Nanobody variants against a DUF4488 domain-containing protein

The target was a DUF4488 domain-containing protein from Gammaproteobacteria: MKRLTKITLIGIFILSANAFANPFSGTWKLVAGEYINHEGVLVNYQDLNLSSIKVITNRYFSFVSMSGDKFWSSGTGKFSYTNDEYIEVPIYTSYKTASGKTYTFSYQLLGDIWHNARWENGLRVEYETWQRIE

The starting nanobody, numbered sequentially like the target, was: QVQLVESGGGLVQAGGSLRLSCAASGFTDSINAMAWFRRAPGKEREFVAAISWINGNTFYTDSVKGRFTISRDHAKNTVSLQMNSLRPEDTAVYYCAAATEYSGAFPRFDYWGQGTRVTVSA

This is the structural model for those sequences.
Amino acid sequence: MKRLTKITLIGIFILSANAFANPFSGTWKLVAGEYINHEGVLVNYQDLNLSSIKVITNRYFSFVSMSGDKFWSSGTGKFSYTNDEYIEVPIYTSYKTASGKTYTFSYQLLGDIWHNARWENGLRVEYETWQRIE
Amino acid sequence: QVQLVESGGGLVQAGGSLRLSCAASGFTDSINAMAWFRRAPGKEREFVAAISWINGNTFYTDSVKGRFTISRDHAKNTVSLQMNSLRPEDTAVYYCAAATEYSGAFPRFDYWGQGTRVTVSA
């Protein structure tokens, strides 16, 4: 009974910890980013003087983006991830977006550094770097 | 789905003024922001100014603050750039751009005009 209870509690705790403790959880600050528009023009986020904080919980994301001390945009929604992909589905945004639109990124997590890349037809069209601050 | 046409470029002496205009047509209901970028000869394109189509907030690169004013006419889907106190270093091709969506936290300026040339002589 004690051995079965210990194995069950360890198993449930490990599964429960993995189900709650996702590797993206925390508060992230934008460090760098770039995108290529559909005309092939590269735009660095530094050129837009953007700063952003993104908060990620078990199933939700929330961000605010600023240019200097002026509000630029915000969004909240659900996120999910696989071994290969980070996926956002916005719910409330300050900008116009299609209902149910998904944003899918390949990602690399290296401790407190998070890289996201978005791909269209095999071409990297967006690349962003976030640093965990909490 | 959005077409942008710039106008108002030309030759002006240093200290002078120009007003650029950009008319948007096509699927303009999707516009979230409009902006001006510029490309000087031999340089990369740089951000100049932007205006949110949602709340009207304006944004400027440091080198143009106090000299340039971006404005919009929402009814005509037109953005303008009033350029005062022009200097030779403002010489560039000026491009109008529109963002119709955000990718994650950031606007995507995916639509661009052909550009209008501004030359500021000493």
């Amino acid at each position: 009974m004690k051995r079965l209870t210990k194995i069950t509690l360890i198993g449930i705790f490990i599964l429960s910890a993995n189900a709650f403790a996702n590797p993206f959880s925390g508060t992230w600050k934008l460090v760098a980013g770039e995108y290529i528009n559909h005309e092939g023009v590269l735009v660095n986020y530094q050129d837009l003087n953007l700063s952003s904080i993104k908060v990620i919980t078990n199933r939700y994301f929330s961000f605010v983006s600023m240019s200097g001390d002026k509000f630029w945009s915000s969004g909240t929604g659900k996120f999910s991830y696989t071994n290969d992909e980070y996926i956002e589905v916005p719910i409330y945004t300050s900008y116009k977006t299609a209902s149910g639109k998904t944003y899918t990124f390949s990602y690399q997590l290296l401790g407190d550094i998070w890289h996201n890349a978005r791909w269209e037809n095999g071409l990297r069209v967006e690349y962003e770097t976030w640093q965990r601050i909490e | 789905q959005v077409q942008l046409v710039e106008s108002g470029g030309g030759l002006v002496q240093a200290g002078g003024s120009l007003r650029l205009s950009c008319a948007a047509s096509g699927f303009t209901d999707s516009i979230n922001a409009m902006a001006w970028f510029r490309r000087a000869p031999g340089k990369e394109r740089e951000f100049v100014a932007a205006i949110s189509w949602i709340n009207g907030n304006t944004f400027y690169t440091d080198s143009v603050k106090g000299r340039f004013t971006i404005s919009r006419d929402h009814a005509k889907n037109t953005v303008s750039l009033q350029m005062n106190s022009l200097r030779p270093e403002d010489t560039a091709v000026y491009y109008c751009a529109a963002a119709t969506e955000y990718s994650g936290a950031f606007p995507r300026f995916d639509y661009w005009g052909q550009g209008t040339r501004v030359t500021v002589s000493a």

All structures were computed, and every statement about binding is a prediction drawn from them, not a measurement.

The first mutant, N32D+D110Q, had lower predicted affinity than the starting nanobody. In CDR1, N32 had rested against target Y95 and K96 and hydrogen-bonded to the K96 backbone. Aspartate, which lacks the amide's hydrogen donor, kept no lasting contact. In CDR3, Q110 gained a backbone hydrogen bond with target H38, while E101 lost its salt bridge to target K101.

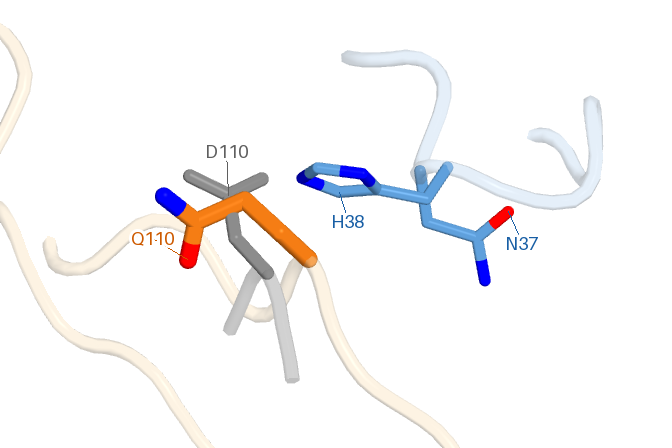
D110Q beside target N37 and H38, with the old side chain gray, the new one orange and target residues blue. Here and below, any dashes link polar atoms that lie close in one sampled model; a bond that most other predictions lack is treated as absent in the text.

N57Y+D110H also lowered predicted affinity, leaving the start as the incumbent. In CDR2, tyrosine leaned on target F71 where asparagine had bonded to its backbone. H110 added a hydrogen bond to target H38, but bonds to target K70, K96 and R118 disappeared elsewhere, perhaps outweighing it.

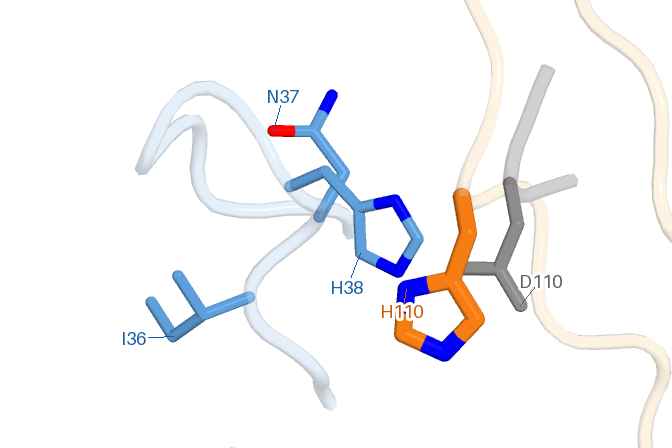
D110H with target I36, N37 and H38.

With A105F+F106V, predicted affinity rose, and this mutant became the incumbent. The replacements moved an aromatic ring one step along CDR3. Binder F105 took over target L30 and W130 from its neighbor and also touched Y45, F63 and E128, while V106 lay against target Y35, Y45 and L50. This arrangement may have fitted the largely hydrophobic pocket more comfortably.

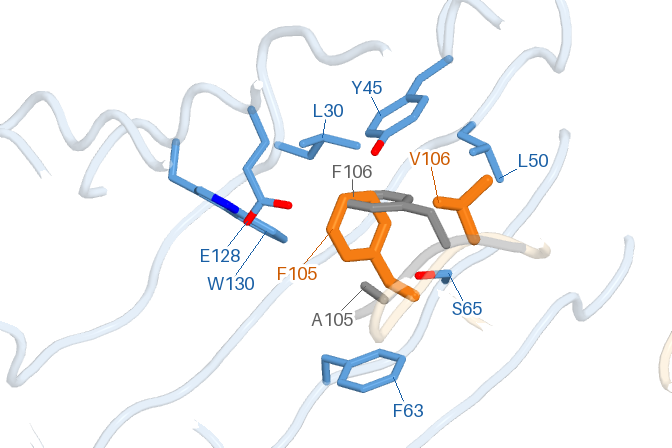
A105F+F106V among target L30, Y45, L50, F63 and W130.

N32Q+Y111D raised predicted affinity again, and both replacements were carried forward. Glutamine preserved the amide and its bond to the target K96 backbone, while binder I54 shifted from target K96 to Y95. CDR3 position 111 had no persistent contact before or after, so the contacts did not clearly explain the gain.

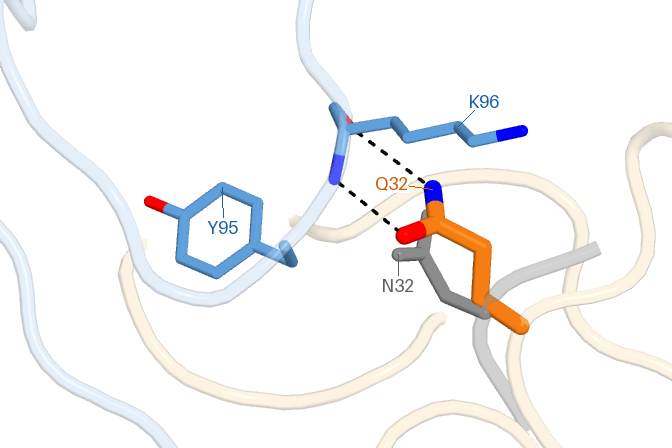
N32Q next to target Y95 and K96.

Predicted affinity was much lower for F59Y+Y102N. In CDR2, Y59 retained most of the phenylalanine's packing and bonded to the target F71 backbone. In CDR3, however, N102 gave up the ring's packing against target S73 and Y95 and only grazed target Y103. Losing that ring seemed the likelier cause, though the replacements were not tested separately.

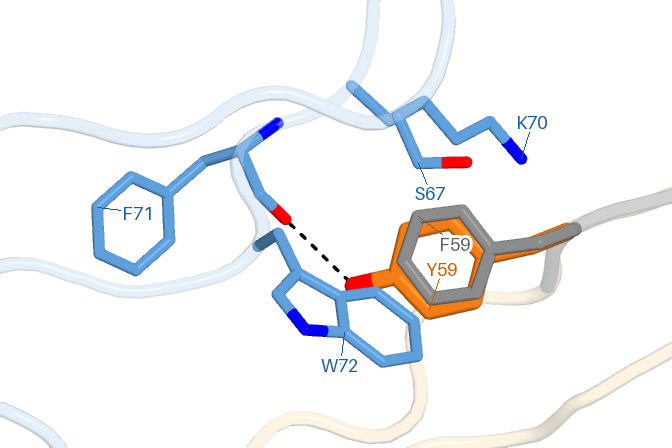
F59Y with target S67, K70, F71 and W72.

Q32Y+I54Y likewise left predicted affinity far below the incumbent's. Binder Y32 lay against target Y95 but lacked glutamine's bond to K96. In CDR2, Y54 abandoned isoleucine's contact with target Y95 and merely brushed K96. The bulky rings apparently could not substitute for the amide and the branched side chain.

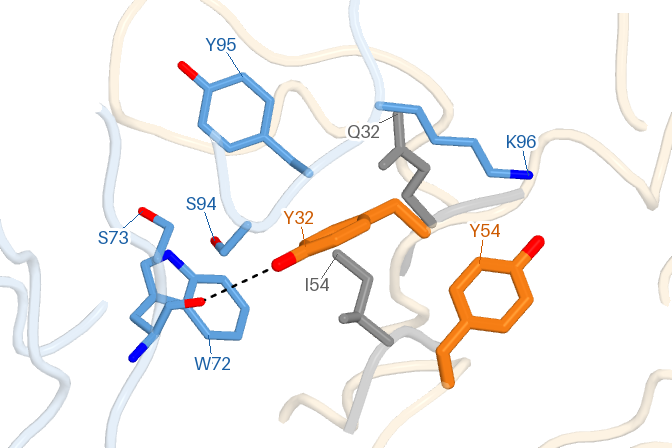
Q32Y+I54Y near target S94, Y95 and K96.

The mutant W53L+S103N+F105P had higher predicted affinity and took over as the incumbent. CDR2 position 53 made no stable contact in either form, and binder N103 rested against target E126 where serine had hydrogen-bonded. P105 surrendered the phenylalanine's extensive packing but kept its backbone bond to target S73. Binder G104 switched its backbone bond from target Y95 to S73, V106 reached target L48, and framework D62 bonded to target N49. Proline may have steadied the loop, although no single replacement could be credited.

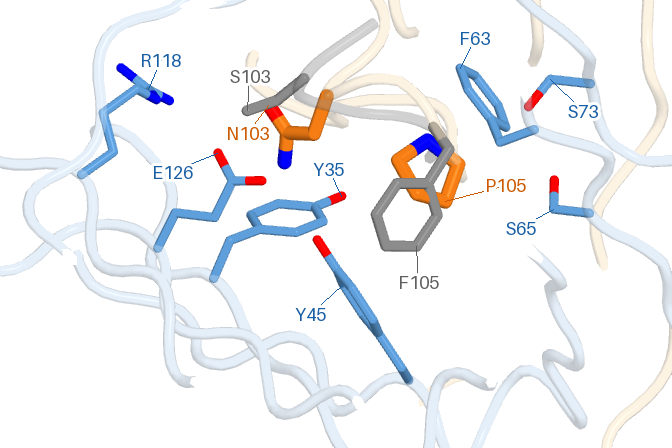
F105P and S103N with target F63, S65, S73, R118 and E126.

N57E+P105N+P107L brought a large drop in predicted affinity. E57 lost asparagine's bond to the target F71 backbone, and L107 moved onto target Y95, giving up proline's packing with target W72 and backbone bond to Y35. N105 gained contacts with target F63, S65 and W130, yet removing both prolines may have loosened CDR3.

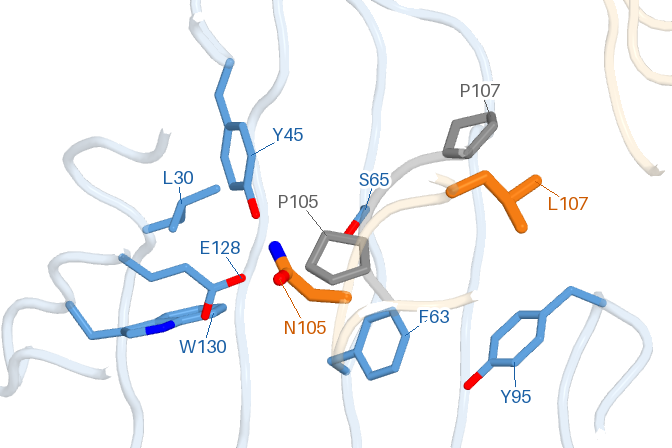
P105N and P107L with target F63, S65, Y95 and W130.

Y102F+P105A left predicted affinity essentially unchanged, and the incumbent stayed. F102 held on to target S73 and Y95 and added W72, suggesting that the tyrosine hydroxyl was dispensable. A105 kept the backbone bond to target S73 and also bonded to S65.

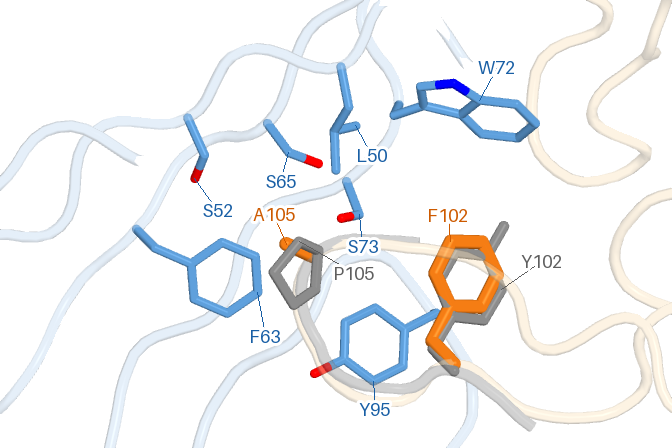
Y102F+P105A beside target S65, W72, S73 and Y95.

For N103Y+P105A, predicted affinity was lower. The binder's new tyrosine left target E126 to reach the target's own Y103, F105 and R118 and bond to its T104 backbone. A105 touched target F63, but binder G104 lost its bond to target S73, and V106 lost target L48 and L50. Accommodating the tyrosine may have pulled the loop out of place.

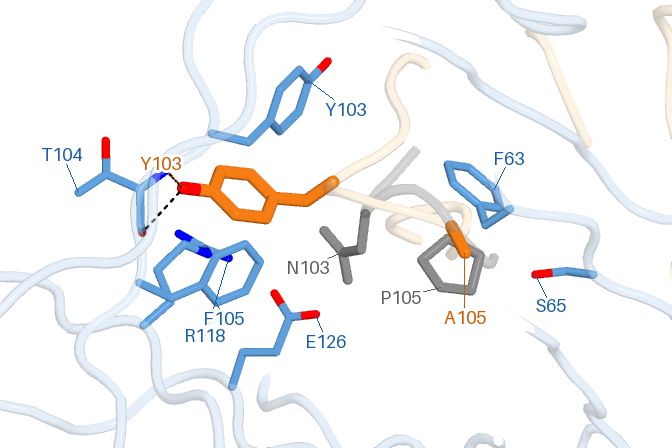
N103Y+P105A with target F63, Y103, T104, F105 and R118.

N103Y+V106F sharply lowered predicted affinity. The tyrosine found the same new patch, while binder F106 exchanged target Y35 and L48 for L30 and E128. Binder G104 again lost its bond to target S73, and R108 lost its bond to the target I36 backbone, consistent with a displaced loop.

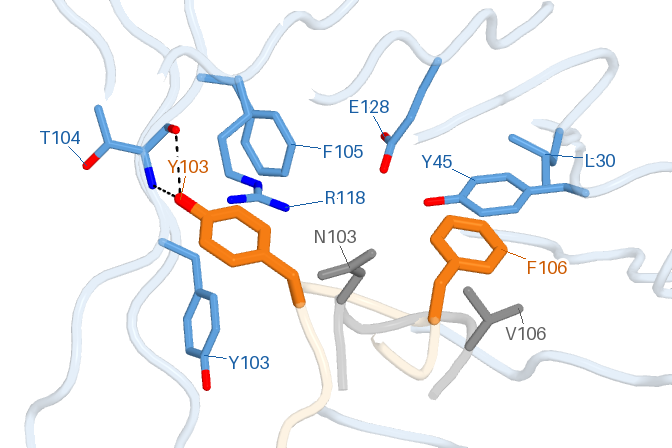
N103Y+V106F among target L30, Y45, Y103, R118 and E128.

Predicted affinity also fell steeply with Y102F+V106F+P107L. F102 maintained the packing against target S73 and Y95, and F106 reached target L30 at the expense of Y35 and L48. L107 still touched target W72, but the backbone bond that proline had made to target Y35 was gone.

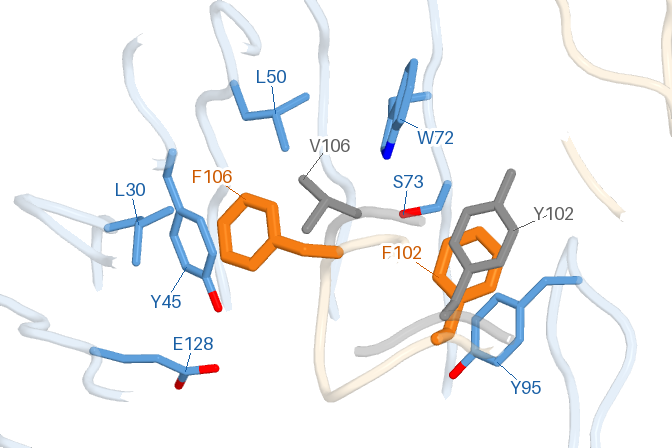
V106F and Y102F with target L30, Y45, L50, S73 and Y95.

Q32I+Y102E gave far lower predicted affinity. The complex could not be modeled reliably, so no new contacts could be read. The mutant lacked both the amide that had bonded to target K96 and the ring that had lain against target S73 and Y95, plausibly weakening neighboring anchors at once.

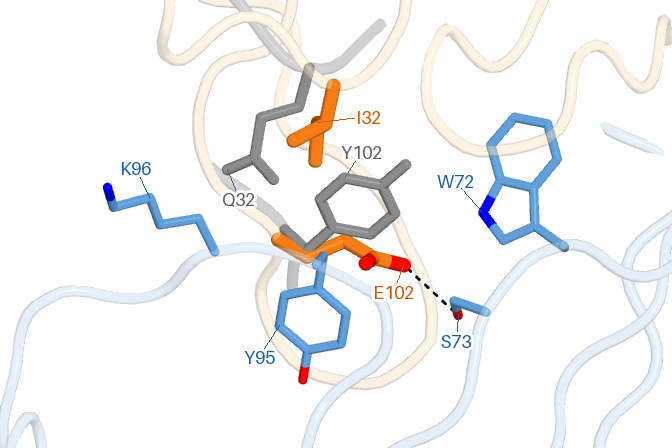
Q32I+Y102E with target W72, S73, Y95 and K96.

With Y102F+V106F, predicted affinity was about level, and the incumbent was retained. F102 kept target S73 and Y95, and F106 kept target Y45, L48 and L50. This mutant differed from Y102F+V106F+P107L only at position 107, which tied that large loss to P107L in this background. Proline probably held the backbone in position to bond with target Y35.

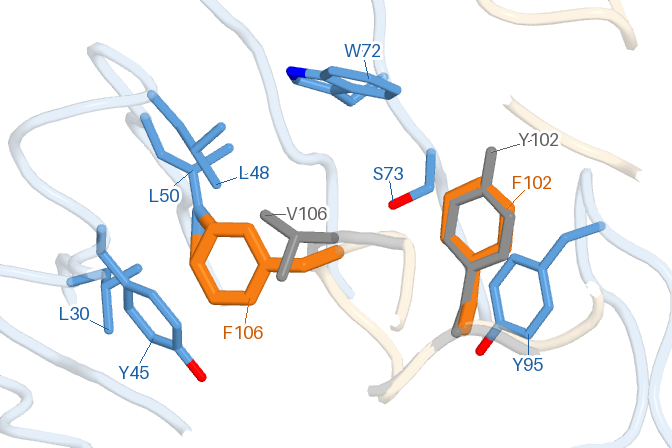
Y102F+V106F beside target Y45, L48, L50, S73 and Y95.

Y102I+R108D+F109M came out much lower in predicted affinity, with no trustworthy placement on the target. In the incumbent's CDR3, R108 had touched target Y35 and bonded to the I36 backbone, and the F109 backbone had bonded to target Y35 and N37. Aspartate removed a positive charge near target R118, but any benefit was apparently outweighed in a mutant that also lost arginine's reach and the rings at 102 and 109.

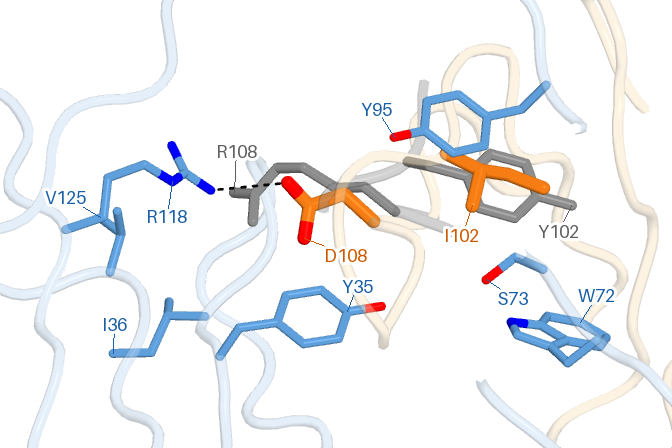
R108D and Y102I with target Y35, I36, S73, Y95 and R118.

A large fall in predicted affinity followed L53S+N103Y+V106F. Position 53 still had no lasting contact, the binder's tyrosine again settled against target Y103, F105 and R118, and F106 reached target L30 and W130. Backbone bonds from binder G104 to target S73 and from P107 to target Y35 vanished, again suggesting a shifted loop.

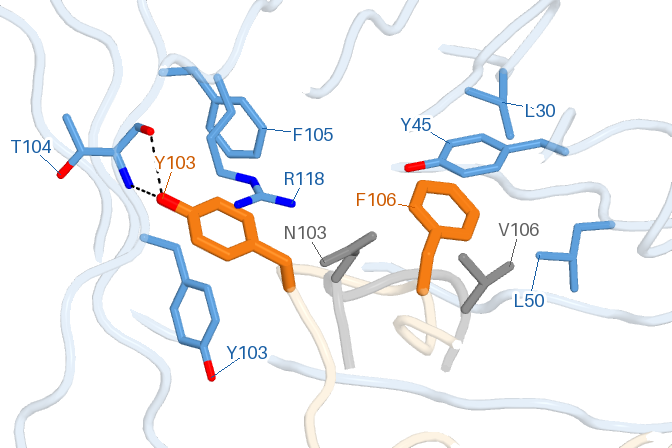
V106F and N103Y with target L30, Y45, Y103, F105 and R118.

F59V+Y102W had lower predicted affinity than the incumbent. V59 kept target S67 and W72 and picked up L48, but no longer reached K70 or F71. W102 preserved the packing against target S73 and Y95 and added W72. The smaller residue at 59 may have been responsible, although tryptophan's bulk could also have contributed.

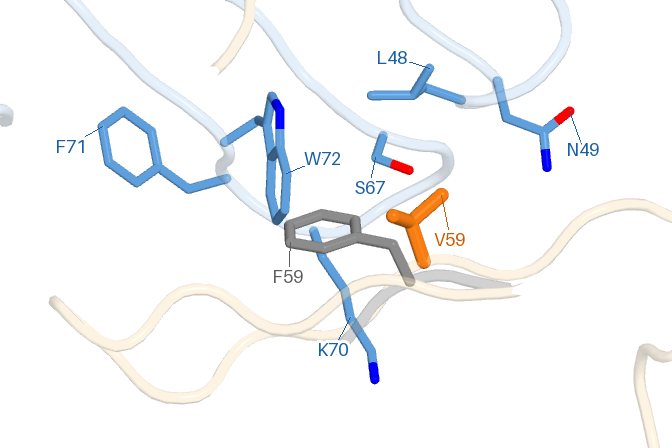
F59V near target L48, S67, K70, F71 and W72.

Q32L+I54A lowered predicted affinity greatly. Leucine touched target Y95 and K96 but could not supply glutamine's hydrogen bond, while alanine lost isoleucine's hold on target Y95 and scarcely reached S94. Either loss could have mattered.

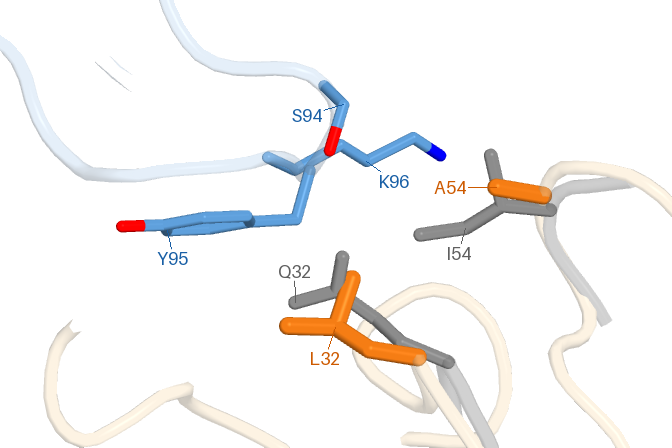
Q32L+I54A beside target S94, Y95 and K96.

The best design overall therefore carried N32Q+W53L+S103N+A105P+F106V+Y111D, with much higher predicted affinity than the start and a confidently modeled interface. Its sequence was: QVQLVESGGGLVQAGGSLRLSCAASGFTDSIQAMAWFRRAPGKEREFVAAISLINGNTFYTDSVKGRFTISRDHAKNTVSLQMNSLRPEDTAVYYCAAATEYNGPVPRFDDWGQGTRVTVSA

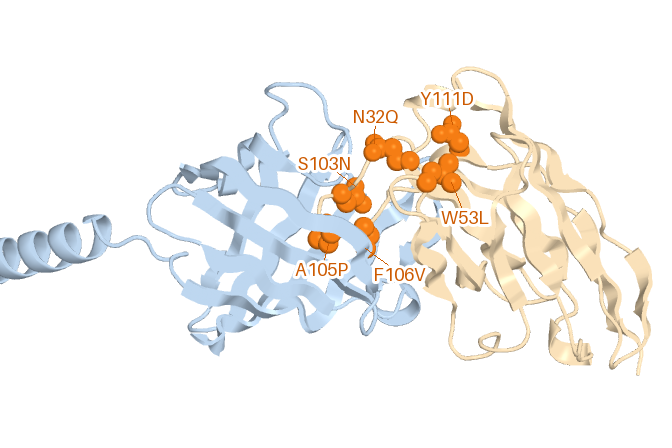
The whole final complex, with the target pale blue, the binder pale orange and side chains that differ from the start as orange spheres.

Taken together, the predictions favored a binder whose CDR3 carried the interface through shape and backbone hydrogen bonds. That meant tyrosine or phenylalanine at 102 against target S73 and Y95, a small polar residue at 103 beside target E126, and G104 and P105 bonded to target S73, with alanine tolerated at 105 alongside F102. Position 106 suited a hydrophobic side chain against target Y45, L48 and L50, either valine or, again alongside F102, phenylalanine. Proline at 107, beside target Y35 and W72, had the most direct support, and R108 and F109 continued the bonding along the target's strand from Y35 to N37.

Outside CDR3, the predictions favored an amide at 32 for the target K96 backbone, isoleucine at 54 against target Y95, asparagine at 57 for the target F71 backbone, and phenylalanine at 59 across target K70 to W72, although these preferences were inferred from combined replacements. They argued against leucine at 107 and against mutants with a nonaromatic residue at 102, tyrosine at 103 or no amide at 32. New side-chain contacts often failed to raise predicted affinity when existing backbone bonds were lost along the way.